The target is glucose-6-phosphate isomerase from Eubacteriales.

Target sequence: MRIVFDDIKESLAPNFKGGEKSFASRAYSDGKNKMMKGRLVPGASIGLHRHEGNCEMIYVLEGSGKMLYDGGEERLSAGDFHYCPEGHEHSFINDGDRDLVFIAVVPAQ

Starting binder, a nanobody numbered sequentially along its chain: QVQLQESGGGLVQAGGSLRLSCAASGTTLSKNVNGWYRQAPGKERELVAGIFSDGITVYADSVKGRFTISRDNAKNTVYLQMNSLKPEDTAVYYCAVHIRLGSRPYDSYKYWGQGTQVTVSS

Backbone model:
Amino acid sequence: MRIVFDDIKESLAPNFKGGEKSFASRAYSDGKNKMMKGRLVPGASIGLHRHEGNCEMIYVLEGSGKMLYDGGEERLSAGDFHYCPEGHEHSFINDGDRDLVFIAVVPAQ
Amino acid sequence: QVQLQESGGGLVQAGGSLRLSCAASGTTLSKNVNGWYRQAPGKERELVAGIFSDGITVYADSVKGRFTISRDNAKNTVYLQMNSLKPEDTAVYYCAVHIRLGSRPYDSYKYWGQGTQVTVSS
């Protein structure tokens, strides 16, 4: 099936997972998988959280940011892929001056 | 050799405050990610606060607004100020430093302190 994120209305989640500002996303879910195009404005973040019963895969389309992953730093820019396996924790932070735009998939495990 | 020493734990009544300290030797905390973790009985160890080398901080949602991580670079020490403590904050608290050995995520070590007990009575 083809998913066209531009046909999905963008939703804003303030302080998502305890993060800063808002997480903007366009999402499709079938109950097992959540697929989304996400956006963080400068200074926004997805707060620190652990994946239980799922994992997360993130591909950066535009901009850059940093990930706190299992207590360490990973820097991500356009073209980079981040994988948070089940039982691991992360927070995604736009510490830059441009929008951070990415694809994220959260499959059930 | 990297060594981390926690202090400042103890017994406190709900609504109270504690300040944890973690003095480091064998590494420079300001060049690495530093974290405070906690482990309650029967639960997995969880990161409650982290601080990057550039001073940006992150917090678990359960402690945000109540806990503050900070670092004194001159003393090579990281702190956790814990305010408005609740019984559910009862845990062993661990200091950790994440030392990056290369440019890849898997080229790193996490070093732990021995832990300090925090007990919050109702």
């Amino acid at each position: 099936m083809r998913i066209v994120f531009d046909d999905i209305k963008e939703s804003l989640a303030p302080n998502f997972k305890g993060g800063e500002k808002s997480f903007a996303s366009r999402a499709y879910s079938d109950g097992k998988n959540k697929m989304m195009k996400g956006r963080l404005v400068p200074g926004a973040s997805i707060g620190l959280h652990r994946h239980e019963g799922n994992c997360e895969m993130i591909y950066v389309l535009e901009g850059s940011g940093k990930m706190l992953y299992d207590g360490g730093e990973e820097r991500l820019s356009a073209g980079d892929f981040h994988y948070c396996p089940e039982g691991h924790e992360h927070s995604f932070i736009n510490d830059g001056d441009r929008d951070l735009v990415f694809i994220a998939v959260v499959p059930a495990q | 050799q990297v060594q981390l020493q926690e202090s400042g734990g103890g017994l406190v009544q709900a609504g109270g405050s504690l300040r944890l300290s973690c003095a480091a030797s064998g590494t420079t905390l300001s060049k690495n990610v530093n974290g405070w973790y906690r482990q309650a009985p029967g639960k997995e160890r969880e990161l409650v606060a982290g601080i990057f080398s550039d001073g940006i901080t992150v917090y678990a949602d359960s402690v945000k607004g109540r806990f503050t991580i900070s670092r004194d670079n001159a003393k090579n020490t990281v702190y956790l100020q814990m305010n408005s403590l609740k019984p559910e904050d009862t845990a062993v608290y661990y200091c950790a430093v994440h030392i990056r050995l290369g440019s890849r995520p898997y080229d790193s070590y996490k070093y732990w302190g021995q832990g300090t007990q925090v007990t919050v009575s109702s």

Every structure and binding effect described here is predicted by computation, not measured.

## Variant 1

Binder H98 rests against target G71 and G72, K110 hydrogen-bonds to the target backbone at D70, and T28 has no steady contact. What does T28I+H98Y+K110R do?

Result: Computed binding goes down, so the start remains the running best. Y98 and R110 keep the old contacts and I28 makes none, while binder I56 loses target K66. These contacts do not show which swap is responsible.

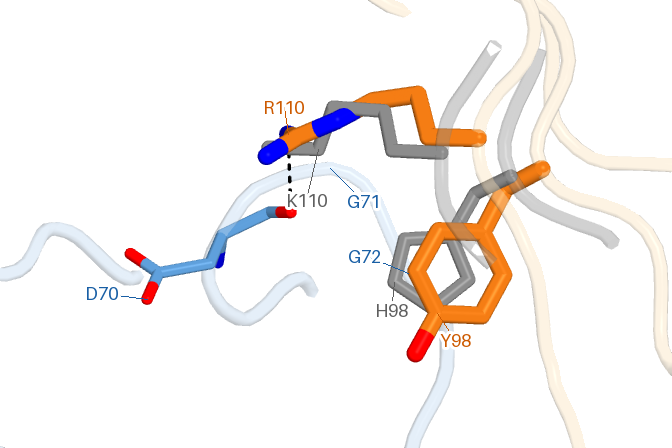
H98Y+K110R beside target D70, G71 and G72, with old side chains gray, new ones orange and target residues blue. These views use one predicted model apiece and draw its polar contacts as dashes; the text counts only contacts that most of the models share.

## Variant 2

Binder D54 forms a salt bridge with target K66, though it lies near the like-charged target D95. Binder I56 leans on the same lysine, and P105 has no stable partner. How does D54G+I56M+P105R fare?

Result: Computed binding goes down sharply, and no reliable complex emerges. Losing the salt bridge may outweigh any relief from charge repulsion.

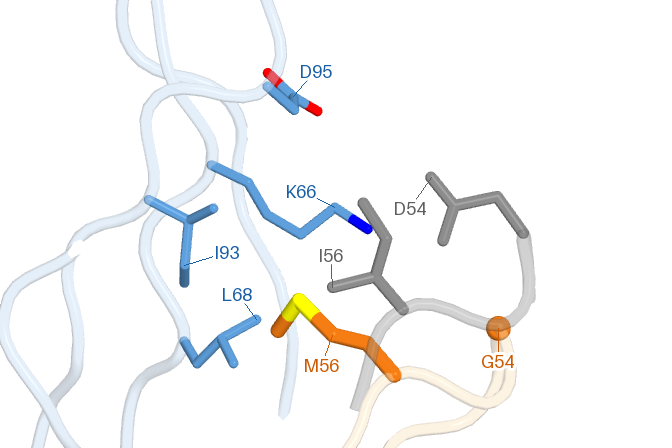
D54G+I56M near target K66, I93 and D95.

## Variant 3

In the binder's CDR2 loop, F52 lies against target K66, L68, E73 and I93, and I56 against target K66. Binder R100 grazes target E73. What follows from F52S+I56R+R100K?

Result: Computed binding goes far down, with the binder's placement uncertain. Serine probably leaves the ring's space unfilled, and arginine may repel the target lysine.

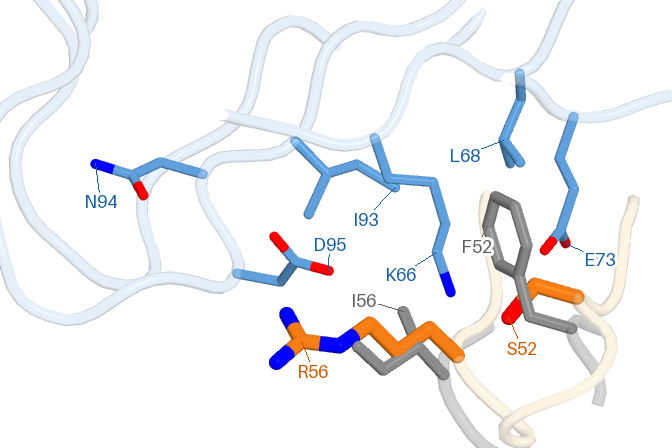
F52S+I56R among target K66, L68, E73 and I93.

## Variant 4

Binder V33, in CDR1, touches target G72 and E73. In CDR3, H98 meets target G71 and G72, while P105 lacks a steady contact. Which way does V33I+H98F+P105S move things?

Result: Computed binding goes down steeply, leaving no trustworthy structure. Glycines let a partner approach the backbone closely, so there may be little room for larger side chains here.

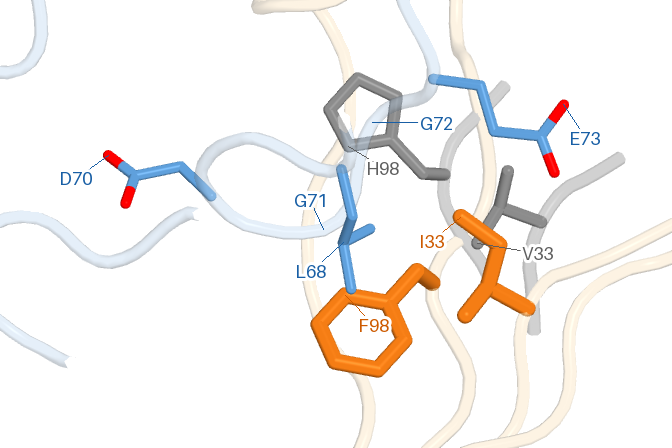
V33I+H98F beside target G71, G72 and E73.

## Variant 5

F52K+P105R+K110D changes the binder's ring over target L68 and I93, its unengaged proline, and the lysine bonded to target D70's backbone. What do these new charges do?

Result: Computed binding goes down by a wide margin, and the binder cannot be placed with confidence. Plausibly, lysine suits the hydrophobic patch poorly, and aspartate is unwelcome near an acidic target residue.

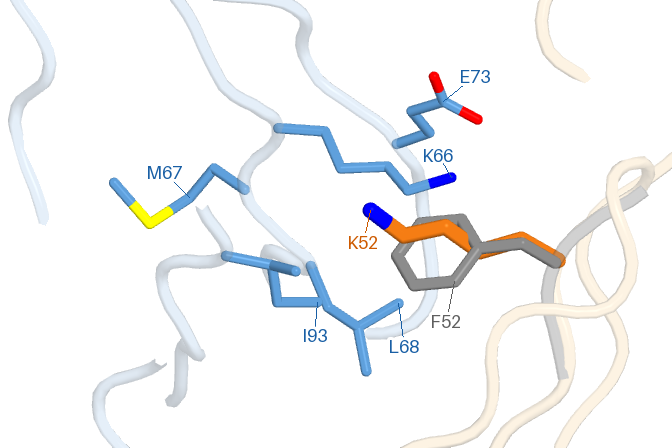
F52K laid onto the earlier design's pose, near target K66, L68, E73 and I93.

## Variant 6

Binder F52 spans target K66, L68, E73 and I93, whereas binder S53 and S103 hold no lasting contacts. What happens with F52L+S53T+S103P?

Result: Computed binding goes up, and all three swaps enter the running best. L52 touches only target K66 and E73, but T53 now nestles against that glutamate and makes two hydrogen bonds to it, one through backbone. Binder I56 shifts from target K66 to I93, and P103 stays unengaged. The smaller leucine may let its neighbour reach the glutamate.

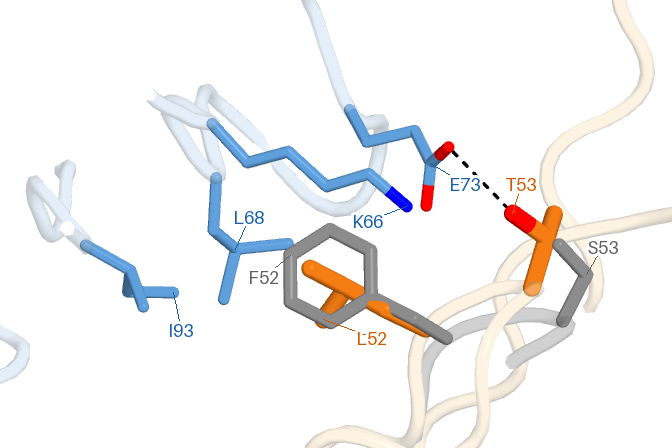
F52L+S53T with target K66, L68, E73 and I93.

## Variant 7

Binder V33 now covers target G71, G72 and E73. Binder D54 still pairs with target K66, and K110 with target D70's backbone. How about V33I+D54I+K110R?

Result: Computed binding goes down heavily, without a dependable pose. Isoleucine cannot supply the salt bridge at 54 and may crowd position 33.

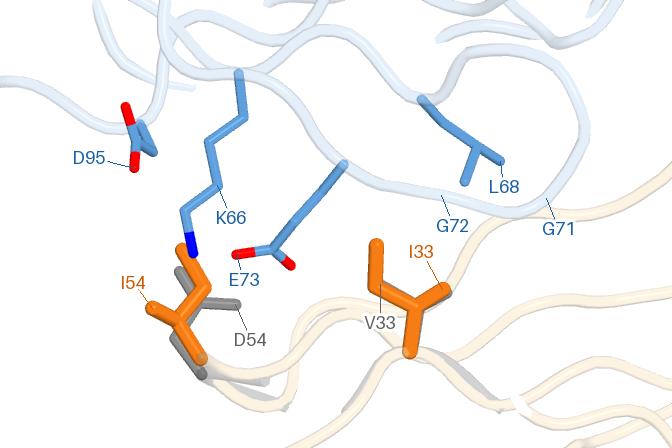
V33I+D54I laid onto the earlier design's pose, near target K66, G72, E73 and D95.

## Variant 8

Binder V58 sits against target L68 and I93, while binder S30 and Y109 have no steady partners. What does S30G+V58A+Y109K bring?

Result: Computed binding goes up, making this the running best. A58 only brushes target L68, S91 and I93, and binder G30 and K109 remain free. However, binder L52 gains target L68, and binder Y59 forms a backbone-to-backbone hydrogen bond with target L48. Alanine may let the two backbones draw closer, though its effect is not isolated.

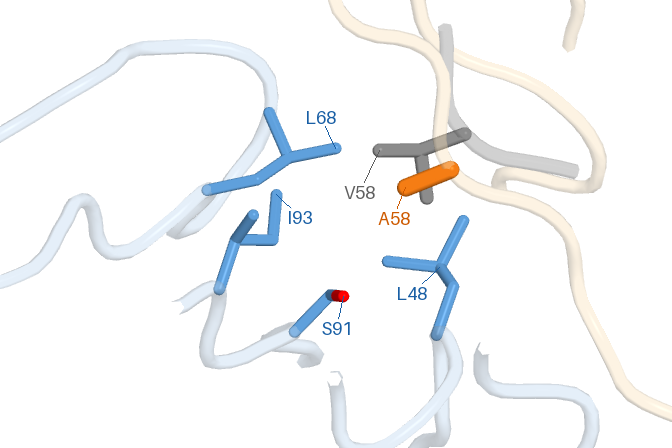
V58A beside target L48, L68, S91 and I93.

## Variant 9

Binder R104, in CDR3, makes no consistent contact with the target. Does removing its charge through R104S matter?

Result: Computed binding is essentially unchanged, and the running best keeps arginine. S104 finds no partner either. A salt bridge between binder E44 and target R50 disappears, suggesting that it contributes little.

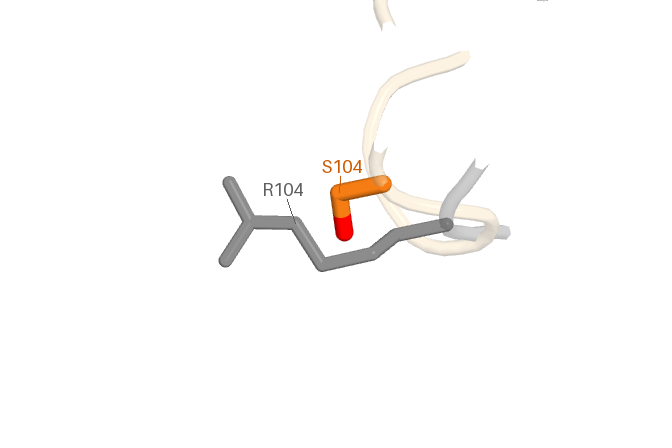
R104S, with no target residue near enough to draw.

## Variant 10

Binder V33 lies along target G71 to E73, T53 hydrogen-bonds to target E73, and I56 touches target I93. Where does V33I+T53V+I56G lead?

Result: Computed binding goes a long way down, and the modelled arrangement is unreliable. Valine has threonine's shape without its hydroxyl, and glycine has no side chain to pack. Either loss could matter, as could the extra bulk at 33.

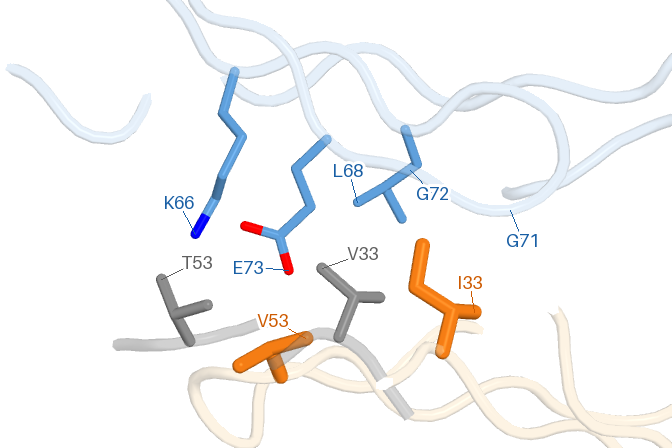
V33I+T53V near target G71, G72 and E73.

## Variant 11

Binder V33 adjoins target E73, I56 meets target I93, and Y59 bonds to target L48 through the backbone. What is the effect of V33E+I56T+Y59D?

Result: Computed binding goes down greatly, with no convincing complex. Repulsion is a reasonable guess, since the new glutamate would sit beside target E73.

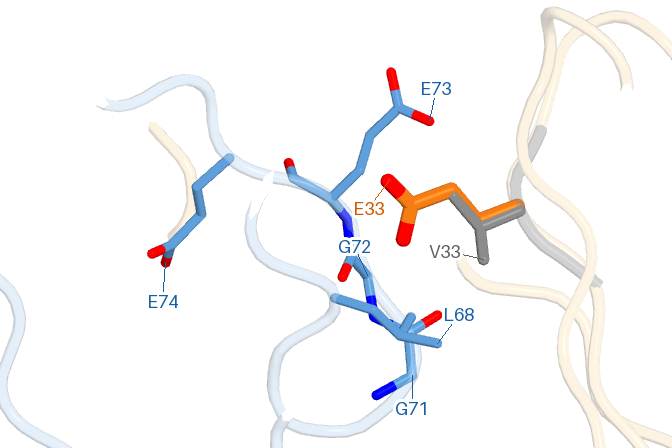
V33E laid onto the earlier design's pose, beside target G72, E73 and E74.

## Variant 12

Binder V33 and L52 both touch target E73, the leucine also reaching target K66 and L68. Binder P105 skims target E74. How does V33E+L52I+P105Y compare?

Result: Computed binding goes far down, and the binding geometry is unresolved. Glutamate at 33 is again a suspect, although isoleucine, branching nearer the backbone than leucine, may also fit poorly.

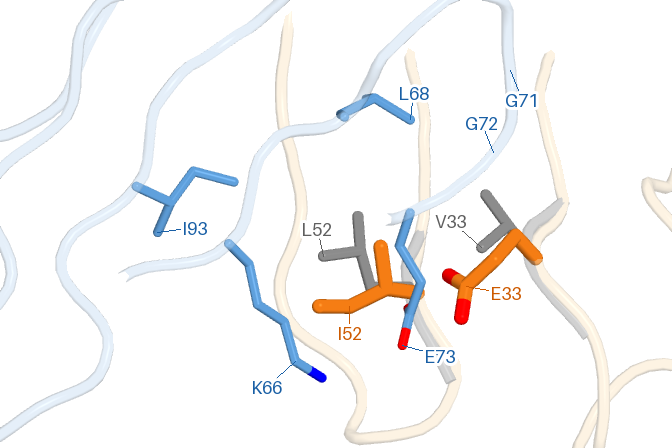
V33E+L52I laid onto the earlier design's pose, near target K66, L68 and E73.

## Variant 13

Binder Y106 is a CDR3 aromatic with no sustained target contact. What should we expect from Y106S?

Result: Computed binding goes up, and the swap joins the running best. S106 has no steady contact either, so the contacts do not explain the gain.

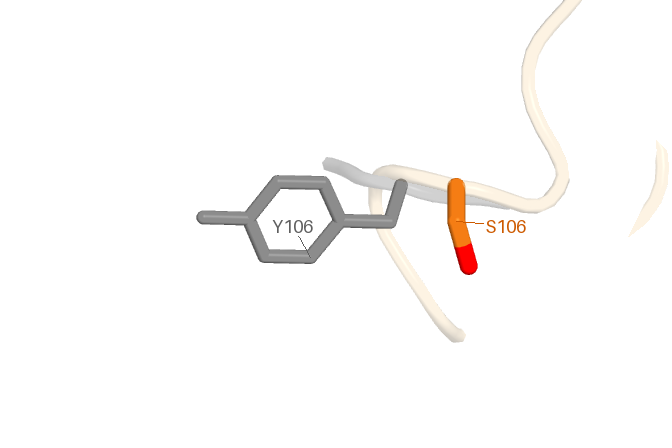
Y106S, with no target residue within drawing distance.

## Variant 14

Binder T53 both bonds to and presses against target E73, H98 covers target G71 and G72, and P103 is unengaged. What comes of T53S+H98Y+P103G?

Result: Computed binding goes down. S53 keeps both hydrogen bonds but loses the packing, Y98 still meets the glycines, and G103 stays free. Threonine's methyl group may matter, though tyrosine or a more flexible CDR3 could also contribute.

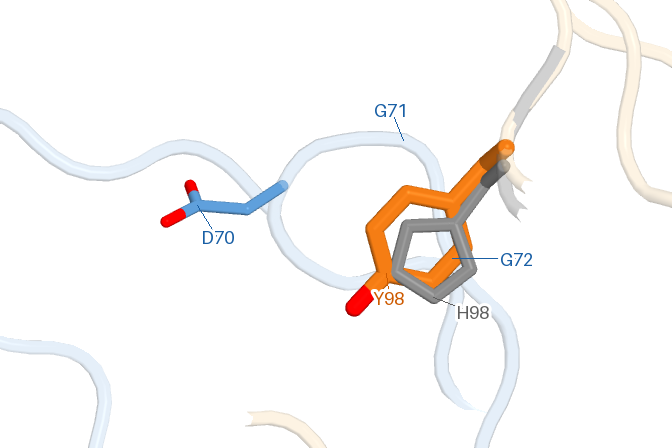
H98Y beside target D70, G71 and G72.

## Variant 15

Binder I56 now contacts target I93 and D95, Y59 holds target L48's backbone, and H98 rests on the target's glycine pair. How does I56M+Y59R+H98N turn out?

Result: Computed binding goes down. R59 keeps the backbone bond and forms a salt bridge with target E20, but binder K64 loses its own bridge there. M56 retains only target D95, binder L52 picks up target I93, and N98 keeps the glycines. The new contacts seem merely to replace old ones.

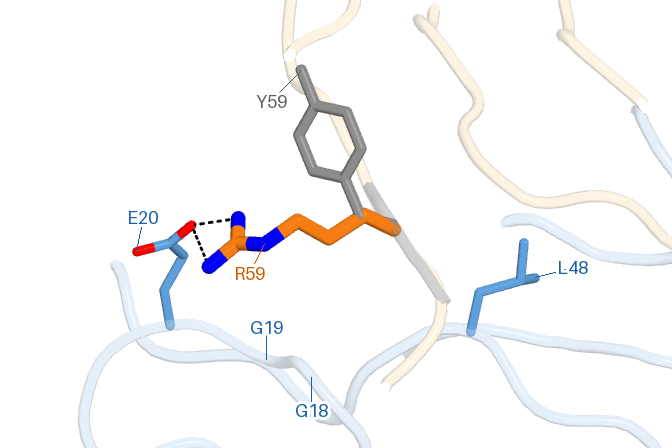
Y59R with target G18, G19, E20 and L48.

## Variant 16

Binder L52 touches target K66, L68 and E73. What happens when L52F alone restores the starting residue?

Result: Computed binding goes down. The ring adds target I93, and binder L47 gains target L68, but binder T53 loses its packing and both hydrogen bonds with target E73. This supports the idea that leucine leaves room for threonine, whose contacts appear worth more than the added hydrophobic ones.

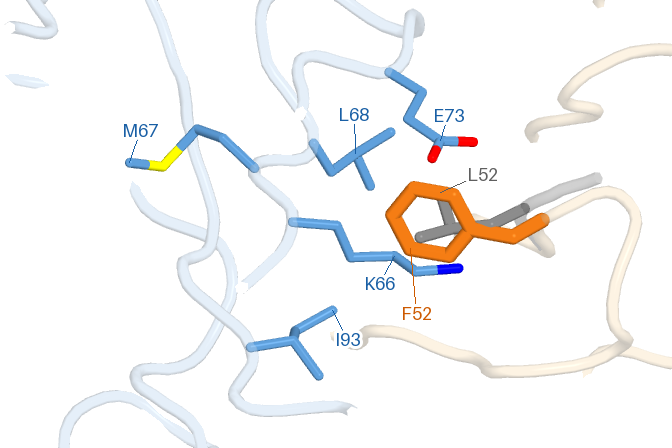
L52F among target K66, L68, E73 and I93.

## Variant 17

Binder Y59 shares a hydrogen bond with target L48 that uses only backbone atoms. Does Y59I make a difference?

Result: Computed binding goes down. I59 loses that bond and scarcely reaches target L48, although binder K64 gains a hydrogen bond to target G18's backbone. Isoleucine's branching close to the main chain may disturb the alignment that both tyrosine and arginine allow.

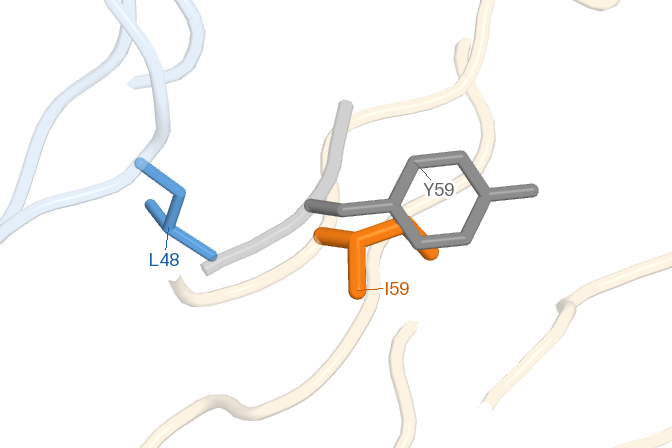
Y59I next to target L48.

## Variant 18

Binder L52 meets target K66, L68 and E73, Y59 pairs with target L48, and H98 lies over target G71 and G72. What about L52K+Y59Q+H98Q?

Result: Computed binding goes down sharply, with no credible pose to inspect. Lysine at 52 may again pay for placing a charge against a partly hydrophobic surface, though the glutamines cannot be ruled out.

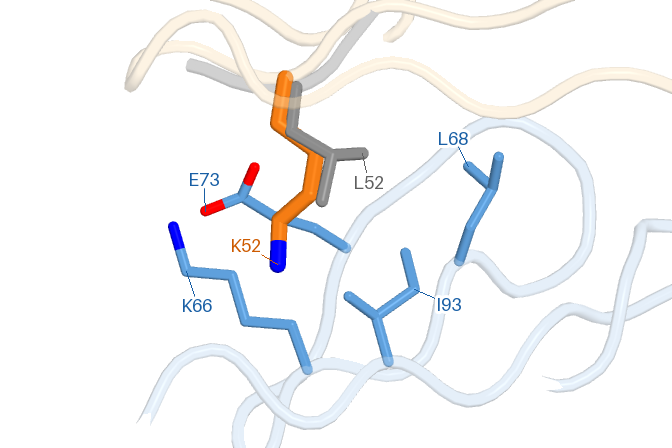
L52K laid onto the earlier design's pose, near target K66, L68, E73 and I93.

## The overall best

The best design comes from variant 13 and carries S30G+F52L+S53T+V58A+S103P+Y106S+Y109K. Its computed binding is far above the start's, and its interface is predicted with confidence.

Final sequence: QVQLQESGGGLVQAGGSLRLSCAASGTTLGKNVNGWYRQAPGKERELVAGILTDGITAYADSVKGRFTISRDNAKNTVYLQMNSLKPEDTAVYYCAVHIRLGPRPSDSKKYWGQGTQVTVSS

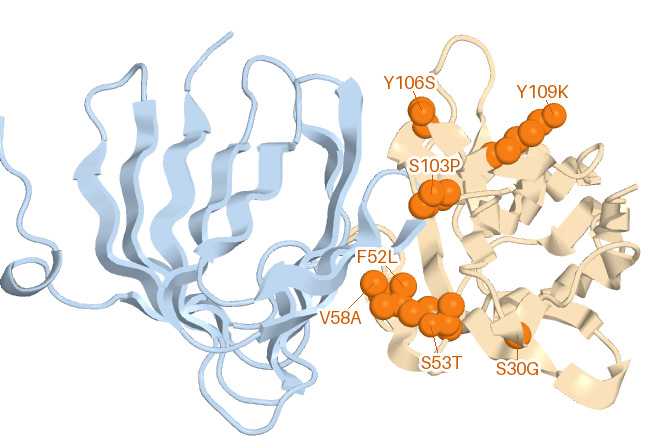
The whole final complex, with the target pale blue, the binder pale orange and side chains that differ from the start as orange spheres.

## What this target wants

The predictions favor an interface centred on the binder's CDR2. Leucine at 52 provides a medium-sized hydrophobic group against target K66, L68 and E73, while threonine at 53 both packs and hydrogen-bonds with that glutamate. Aspartate at 54 pairs with target K66, and isoleucine at 56 covers target I93. A small residue at 58 appears to help tyrosine at 59 make its backbone bond with target L48.

Along target D70 to E73, the predictions favor keeping the binder's compact V33, its H98 ring and its hydrogen-bonding K110. In the framework, binder K64 supplies a positive partner for target E20. Away from the contacts, serine is preferred to tyrosine at binder position 106, for reasons that remain unclear.

The clearest binder swaps to avoid are L52F and Y59I, each of which alone costs hydrogen bonds and lowers computed binding. The predictions also disfavor larger or acidic residues at 33, lysine or serine at 52, and loss of the acid at 54, though that evidence comes only from combined swaps.